Side-chain replacements in a minibinder against N-acetyl-alpha-D-glucosaminyl L-malate synthase

A proline sits near the start of a helix on this target, offering its nonpolar ring to a binder, with a leucine one turn along and a strand edge nearby. The target is N-acetyl-alpha-D-glucosaminyl L-malate synthase from Flavobacteriaceae, possibly just one domain of it, and the binder has 73 residues. Every structure and binding effect here is a computational prediction, not a measurement.

Target sequence: MTILHVSAVKNWGGGENHIENLCFELKNTHPEVTNIILCVKNGLFHSRLSKTDLQFETAPLAFNLDFRFSRKIIKICKENKVDMIHIHDPSAIALCIIADKFYNLPPFIFSKKTSFPIKKKKTTLYKYNYSKIKKYLCVSNETKRVTQESITDKDKLTTIYHGTNLKYKSTETPYQLREKFVIDPSKKIIGIIGNHIRAKNFETLIETVNIIINKEKRKDLIFIQIGNFTDRTPELLANVKKYKLENHIIFLGYTPNASNFIPQFDALLVTSQSEGIPQVIFESFYHKKPVISTNVGGIPEIIEHNINGLLSPKHDPKDLAKQISYLLNNPDIVSKFTSASYKKLLSQYTTKIMAEKTLEQYINNIDINI

Starting binder: MTKKQEQFLLAMEYLADRAAFFFGKKGGEAEAEFYEKQLKAYLKQAKGKDKEFSDAAQEIYDKYLKRIKELKQ

A model of the two together, with the target as the first chain:
């Protein structure tokens, strides 16, 4: 069985990381399955793949719908007797459709990796409903819900979480937080990981800290925030000074492999107003650290309130402060939450499980290759 | 001076305080350098704006330099 993975994206991100994880897992567990990745020549994904032992090909994509890319799809399918095409982005769908007009391609599977609604334009709907697409692998139930509004045959949609790669987990950090910042052993560390972008809503974070420190008068915790400073940072720092929170929240800036600090936290806090499924939550499940999060995006699919973590409405710093205080006042529930979240991670949210579920879809849909 | 300019000056004071704090600590060189780099970048952004804002930003940086010089002694 030979699978062609088509990626028409020049950059590197979570979507391309998913392709790598899928192909590495299948290479390790199913050597009878051949995976060939087609990527954009001279893009960031090309650069990363050239440092791996994964099988890949390249094609130029100098402009939108470059036919040279579609020609390469045909060439690879002929030369390698490709049994199925796995399409990893919307531009790649269009390029595969163009190729299919000139040469009868094998069946398609499409991975929908974002929760953005599909535009109701006739040409866009034609693209996403192309007859060769046998299955839609949605990264979350939220993605499935949004996507099904534009897909004629809703039975073709299924959810496969990208998960996290257990092989590359590390606790290596350049320093220990308690030593570096002289943090009293009696204080709990609440960690926040993310760049200072609108989606992370660190305005809500600062208000939450203000409530806990200045209204509830708690002295037994400190907040540690890790991520890039942005044009939004001055307002955040100004509010920290306004509320006199300088000794209660520390902004570390960018640190490579920031998730390696999670073992040094007593809890992970997510204040986002918009998310898919943040990888940092899977990292916290792995390191057996409890998560307090806003109830946005795909997060409620992986956190069940009072079972394996705590959820608050977005834009509600009072409720977030309440959940943090609840966790701190009830230390016996921490092991209950982390045991449940770790079990759920191992059973549902690994790249190994993602790869097995994806392979099942390949097998189930290749047999209709008539 | 606008509200955004006042917020920016408060952010500069925060960065200056953090840089000075780590400057006086053994093993804090990387942190002191990080916060000083951000402070310098903020000063550069303030320069070329209106004179009142630019002068206020420079005053924060000059006070920071004075603190660093005193810590060296």
């Amino acid at each position: 069985m030979t699978i062609l993975h088509v990626s028409a994206v020049k950059n590197w991100g979570g979507g391309e990381n998913h392709i790598e994880n899928l192909c590495f897992e299948l290479k390790n567990t199913h050597p009878e399955v051949t995976n060939i990745i087609l990527c954009v020549k001279n893009g960031l994904f090309h650069s990363r793949l050239s440092k791996t032992d994964l099988q890949f090909e390249t094609a130029p994509l100098a402009f939108n719908l470059d036919f040279r890319f579609s020609r390469k799809i045909i060439k690879i399918c002929k030369e390698n007797k490709v049994d199925m095409i796995h399409i990893h982005d919307p531009s790649a769908i269009a390029l595969c459709i163009i190729a299919d007009k000139f040469y009868n391609l094998p069946p398609f599977i499409f991975s929908k990796k974002t929760s953005f609604p599909i535009k109701k334009k006739k040409t866009t709907l034609y693209k996403y409903n192309y007859s060769k697409i046998k299955k839609y692998l949605c990264v979350s139930n939220e993605t499935k819900r949004v996507t099904q509004e534009s897909i004629t045959d809703k039975d073709k949609l299924t959810t496969i979480y990208h998960g996290t790669n257990l092989k590359y987990k590390s606790t290596e950090t350049p320093y220990q937080l308690r030593e570096k910042f002289v943090i009293d052993p009696s204080k709990k560390i609440i960690g926040i990981i993310g760049n200072h972008i609108r989606a992370k809503n660190f305005e809500t974070l600062i208000e939450t800290v203000n409530i806990i420190i200045n209204k509830e008068k708690r002295k037994d915790l400190i907040f540690i925030q890790i991520g890039n400073f942005t044009d939004r940072t001055p307002e955040l720092l100004a509010n920290v000074k306004k509320y006199k929170l300088e000794n209660h929240i520390i902004f570390l800036g960018y640190t490579p492999n920031a998730s390696n600090f999670i073992p040094q936290f007593d809890a992970l806090l997510v204040t986002s107003q918009s998310e898919g499924i943040p990888q940092v939550i899977f990292e916290s499940f792995y390191h057996k650290k409890p998560v307090i999060s806003t109830n946005v995006g795909g997060i409620p699919e992986i956190i069940e309130h009072n079972i394996n973590g705590l959820l608050s409405p977005k834009h509600d710093p009072k409720d977030l402060a309440k959940q943090i205080s609840y966790l701190l006042n009830n230390p016996d529930i921490v092991s209950k939450f982390t045991s449940a979240s770790y079990k759920k991670l191992l059973s549902q949210y690994t790249t190994k499980i993602m790869a097995e579920k994806t392979l099942e879809q390949y097998i189930n849909n290749i047999d209709i290759n008539i | 001076m606008t509200k955004k300019q006042e917020q920016f000056l408060l952010a500069m004071e925060y960065l200056a305080d953090r840089a000075a704090f780590f400057f006086g600590k053994k093993g804090g060189e990387a942190e002191a350098e990080f916060y000083e780099k951000q402070l310098k970048a903020y000063l550069k952004q303030a320069k070329g704006k209106d004179k009142e804002f630019s002068d206020a930003a420079q005053e924060i940086y000059d006070k920071y330099l004075k603190r660093i010089k005193e810590l060296k002694q």

That proline is the target's Pro234. The binder's first helix lies across it and Leu237, Ala238 and Lys241, while its second helix reaches the target's Lys180, Phe229 and the stretch from Phe251 to Gly253. Each design is made from the current lead and compared with it, beginning with the starting binder.

Once p.Ala11Ile is in the sequence, affinity is predicted to be much lower. Binder Ala11, in the first helix, rests against the target's Pro234 and Leu237, and with isoleucine there the complex cannot be modelled with confidence. A branched side chain may be hard to accommodate as this particular binder sits. The starting binder remains the lead.

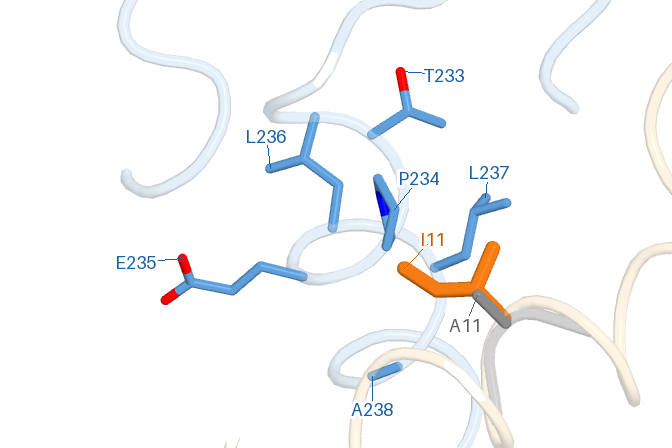
The p.Ala11Ile variant laid onto the earlier pose near target Pro234 and Leu237, with the old side chain gray, the new one orange and target residues blue. Dashes in these pictures mark polar contacts in a single prediction; the text counts only contacts that most of the models share.

Predicted affinity following p.Tyr14Glu turns out far lower. Binder Tyr14, a turn further along, spreads its ring over the target's Leu237, Val240, Lys241 and Glu246, and the variant finds no reliable placement. Glutamate gives up that broad surface and could bring a negative charge close to Glu246. The replacement is dropped.

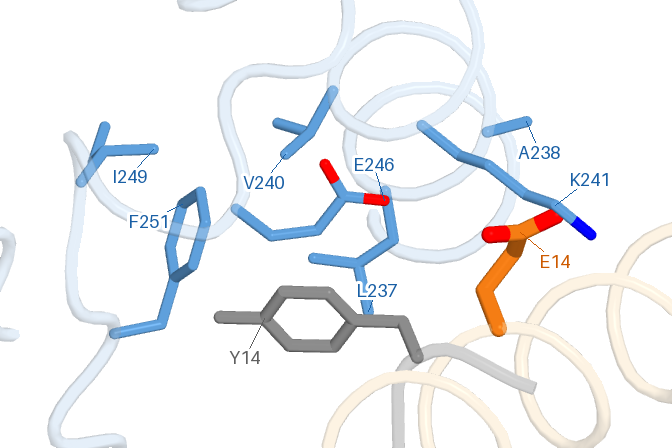
The p.Tyr14Glu replacement with target Leu237, Val240, Lys241 and Glu246.

Together, p.Phe22Tyr and p.Ala30Gly are expected to raise affinity greatly. Binder residue 22, in the first helix, lies against target Phe181 as either phenylalanine or tyrosine, and residue 30, in the second, makes no consistent contact before or after. Binder Glu31 now also touches Phe181, while Ala11 loses Leu237. The binder may be settling a little differently, but these modest changes do not explain so large a gain, and neither replacement can be credited alone. This design becomes the current lead.

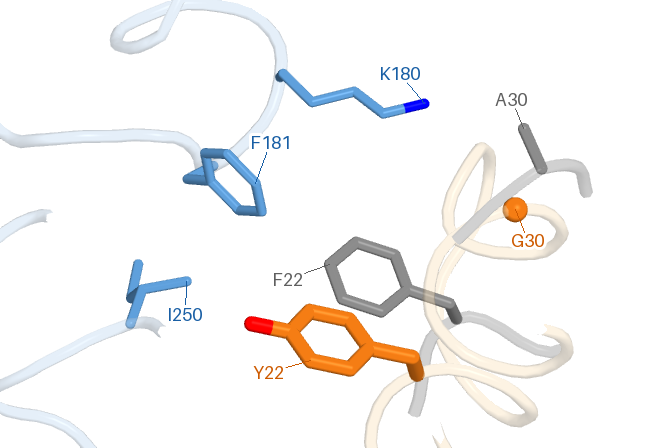
The p.Phe22Tyr and p.Ala30Gly replacements with target Lys180, Phe181 and Ile250.

With p.Tyr14Phe and p.Leu15Phe in the sequence, modelled affinity is much lower. In the lead, both binder residues bear on target Leu237, with Tyr14 also covering Val240 and Glu246; the variant yields no trustworthy complex. The missing hydroxyl could matter, or two neighbouring rings could crowd Leu237, and the pair cannot tell us which. Both are discarded.

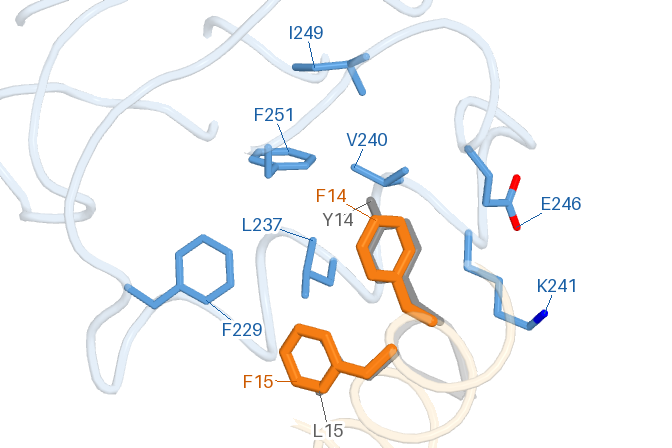
The p.Tyr14Phe and p.Leu15Phe replacements with target Phe229, Leu237, Val240 and Glu246.

Computed affinity following p.Asp17Glu and p.Gln38Pro is far lower. Binder Asp17 forms a salt bridge with target Lys241, close to the like charge of Glu246, and binder Gln38 leans on Phe229. The variant's position on the target is uncertain. I suspect the proline, which removes a backbone hydrogen bond within the second helix, though the longer acid could also sit badly beside Glu246. The lead is unchanged.

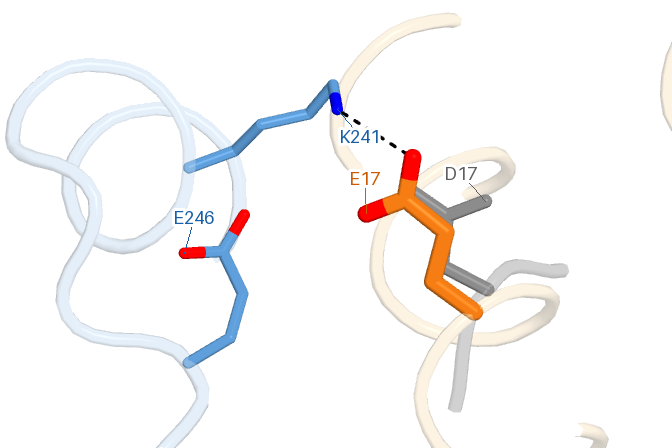
The p.Asp17Glu replacement with target Lys241 and Glu246.

The combination of p.Gln7Tyr and p.Ala11Trp is expected to lower affinity sharply. Binder Gln7 meets target Ala238 and Ala11 meets Pro234, and after the replacements no dependable binding mode emerges. Two large aromatics on successive turns may hold the helices apart, although either one could be responsible. Neither is kept.

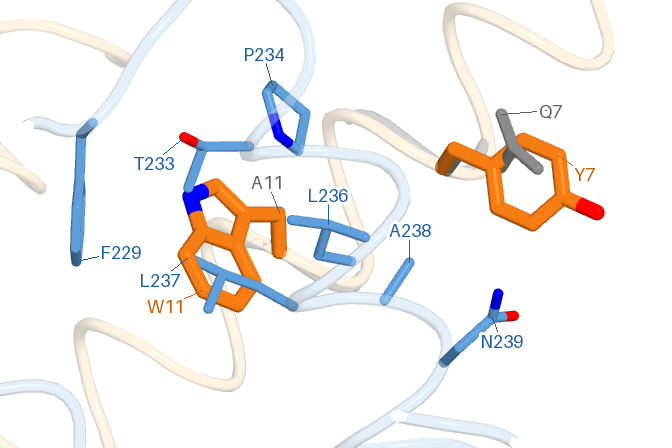
The p.Gln7Tyr and p.Ala11Trp variant laid onto the earlier pose near target Pro234, Leu237 and Ala238.

Once p.Tyr35Phe is introduced, predicted affinity is much lower. Binder Tyr35, in the second helix, hydrogen-bonds to the backbone of target Phe251, and the phenylalanine variant cannot be placed convincingly. Only a hydroxyl has gone, which suggests that this bond to the strand helps fix the binder's position. The lead keeps its tyrosine.

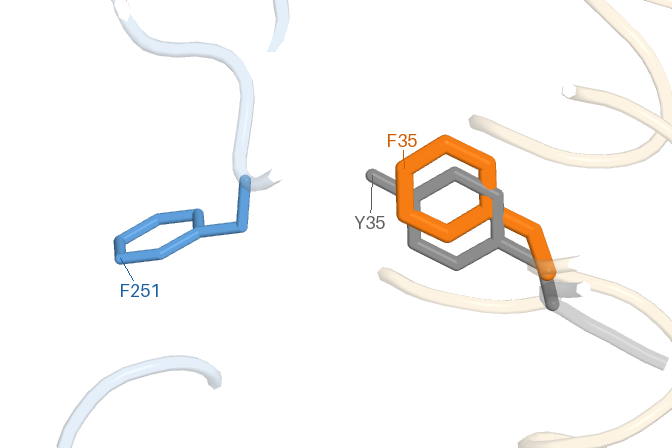
The p.Tyr35Phe replacement with target Phe251.

Affinity following p.Gln7Lys is computed to be far lower. Binder Gln7 lies against target Ala238, whereas the lysine makes no lasting contact. A charged, flexible side chain may prefer solvent to that small nonpolar surface, but one lost contact hardly accounts for the size of the drop. Glutamine stays.

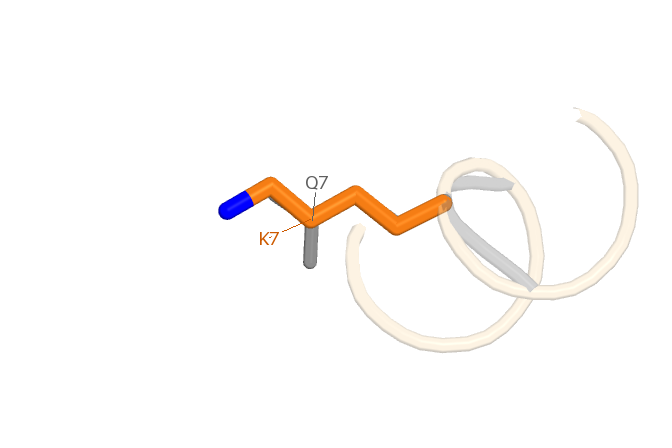
The p.Gln7Lys replacement, with the old binder laid onto the new pose and no target residue close enough to draw.

In the binder, p.Glu31Ala is expected to raise affinity. Glu31, in the second helix, pairs with target Lys180 and touches Phe181; alanine gives up the salt bridge and keeps the ring contact. Elsewhere, binder Tyr22 gains a hydrogen bond to the Phe181 backbone, Ala11 recovers Leu237 and Gln7 picks up Glu235. Binder Gly27 loses its backbone hydrogen bond to Lys180, and Phe34 leaves Phe229 and Gly253. Exposed salt bridges are often worth little, and I infer that a small nonpolar residue lets the binder sit better against Phe181. This is now the current lead.

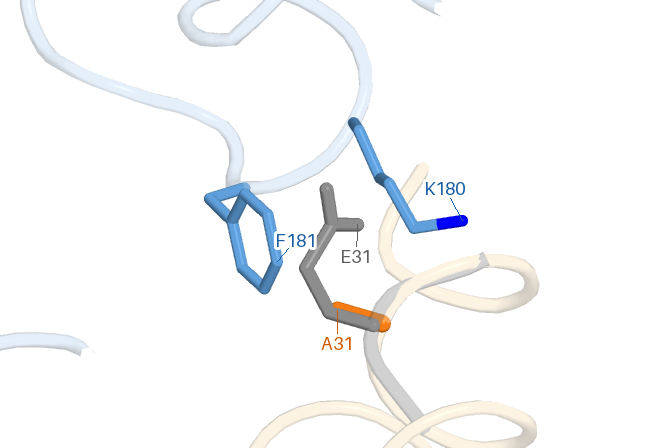
The p.Glu31Ala replacement near target Lys180 and Phe181, with the old binder laid onto the new pose.

With p.Tyr14Lys in place, affinity is predicted to be much lower. Binder Tyr14 covers target Leu237, Val240, Lys241 and Glu246, and lysine leaves the docking unresolved. Since both charges fare badly here, the loss of tyrosine's shape and chemistry is a likelier explanation than the sign of the charge. The lead stands.

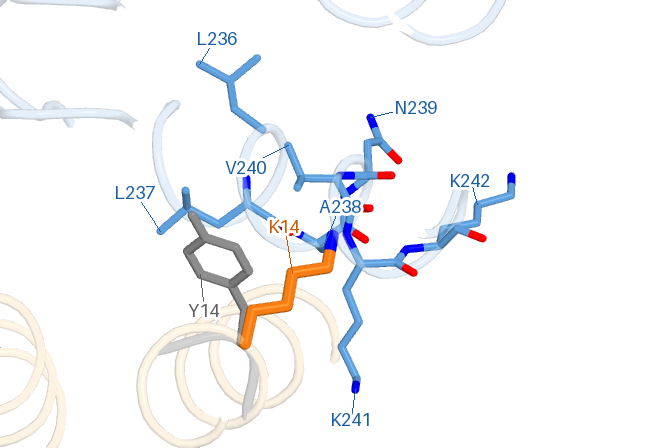
The p.Tyr14Lys variant laid onto the earlier pose near target Leu237, Val240 and Lys241.

Modelled affinity following p.Phe8Tyr and p.Tyr42Trp turns out about the same. Binder residues 8 and 42, one from each helix, both touch target Pro234 before and after. The tryptophan extends to Thr233 and Leu237, while binder Leu15 loses Leu237, so one contact may simply be traded for another. The pair is tolerated but not carried forward.

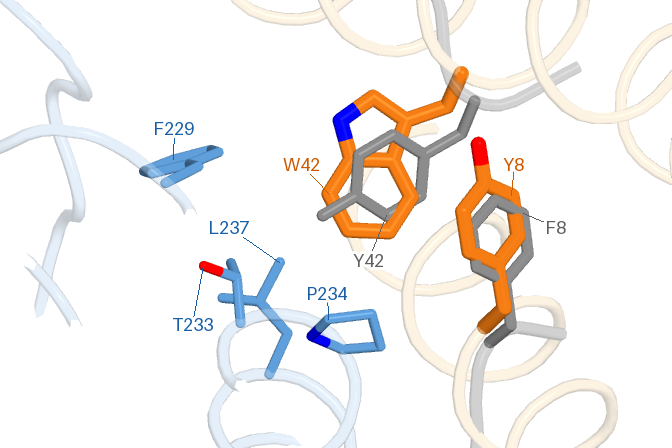
The p.Phe8Tyr and p.Tyr42Trp replacements with target Phe229, Thr233, Pro234 and Leu237.

On its own, p.Tyr42Arg is expected to lower affinity. Binder Tyr42 rests on target Pro234, but arginine finds no stable partner. The binder also loses Phe8 against Pro234, Leu15 against Leu237 and the Asp17 salt bridge to Lys241. Aromatic rings pack well on proline, and given the tolerated tryptophan, a ring here plausibly steadies the neighbouring contacts. Tyr42 is retained.

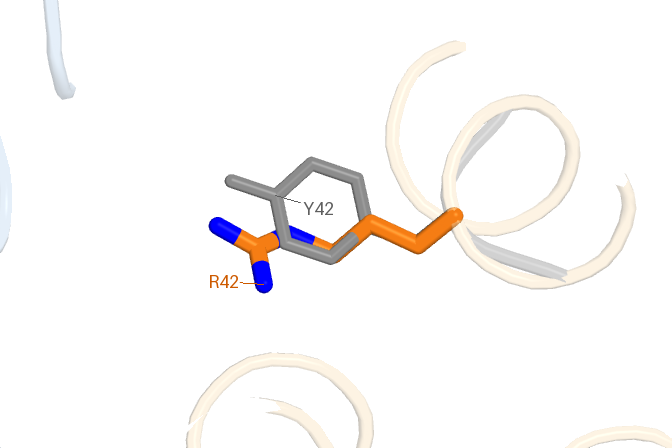
The p.Tyr42Arg replacement, with the old binder laid onto the new pose and no target residue near enough to show.

Once p.Ala11Ile is in the current lead, predicted affinity is higher. Binder Ala11 touches target Pro234 and Leu237, whereas isoleucine reaches Phe229, Thr233 and Pro234. Binder Gln7 and Leu10 move onto Pro234, leaving Glu235 and Ala238 respectively, Phe8 comes off Pro234, and Tyr14 gains a hydrogen bond to the Phe251 backbone. The same replacement is strongly unfavourable in the starting binder, so its effect depends on the background. The changes at 22, 30 and 31 probably allow the first helix to shift and give isoleucine room. It is kept.

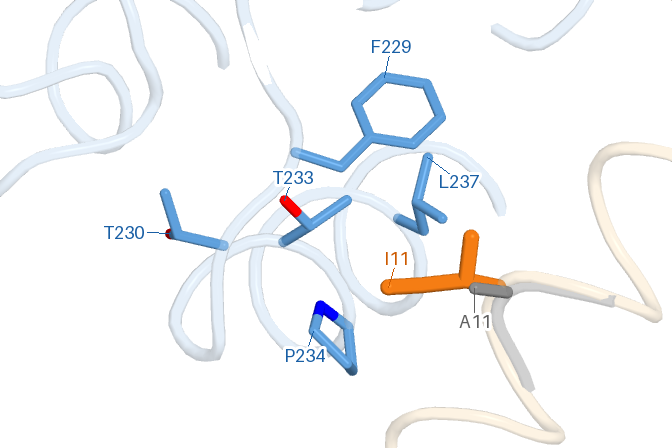
The p.Ala11Ile replacement near target Phe229, Thr233 and Pro234, with the old binder laid onto the new pose.

That design is the best overall, carrying p.Ala11Ile, p.Phe22Tyr, p.Ala30Gly and p.Glu31Ala. It is predicted to bind far better than the starting binder, with a confidently modelled interface.

Final binder: MTKKQEQFLLIMEYLADRAAFYFGKKGGEGAAEFYEKQLKAYLKQAKGKDKEFSDAAQEIYDKYLKRIKELKQ

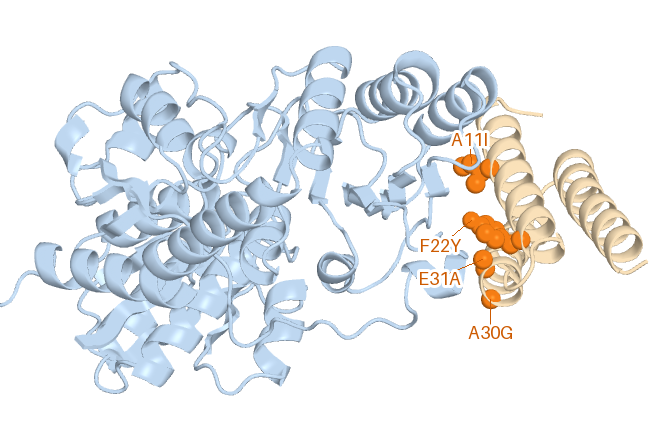
The whole final complex, with the target pale blue, the binder pale orange and side chains that differ from the start as orange spheres.

The predictions favor a binder that covers two nonpolar patches and hydrogen-bonds to the backbone between them. At the target's Pro234, binder Gln7 and Leu10 accompany Ile11, which also reaches Phe229 and Thr233 and helps only in the later background. Around the target's Phe181, they favor rings at binder positions 22, 34 and 35 and a small nonpolar residue at 31, even at the cost of a salt bridge. Binder positions 14 and 35 are best left as tyrosine, both bonding to the Phe251 backbone in the final model, with Tyr14 also covering Leu237. Binder Arg18 adds hydrogen bonds to the Glu246 backbone and Asn247, and Gln38 to the Leu252 backbone, though neither is tested alone.

The predictions argue against charge at binder position 14, lysine at 7, arginine in place of the ring at 42, and losing the hydroxyl at 35. On the weaker evidence of paired replacements, they also discourage bulky aromatics at 7 and 11 together, phenylalanines at 14 and 15 together, and proline within the second helix.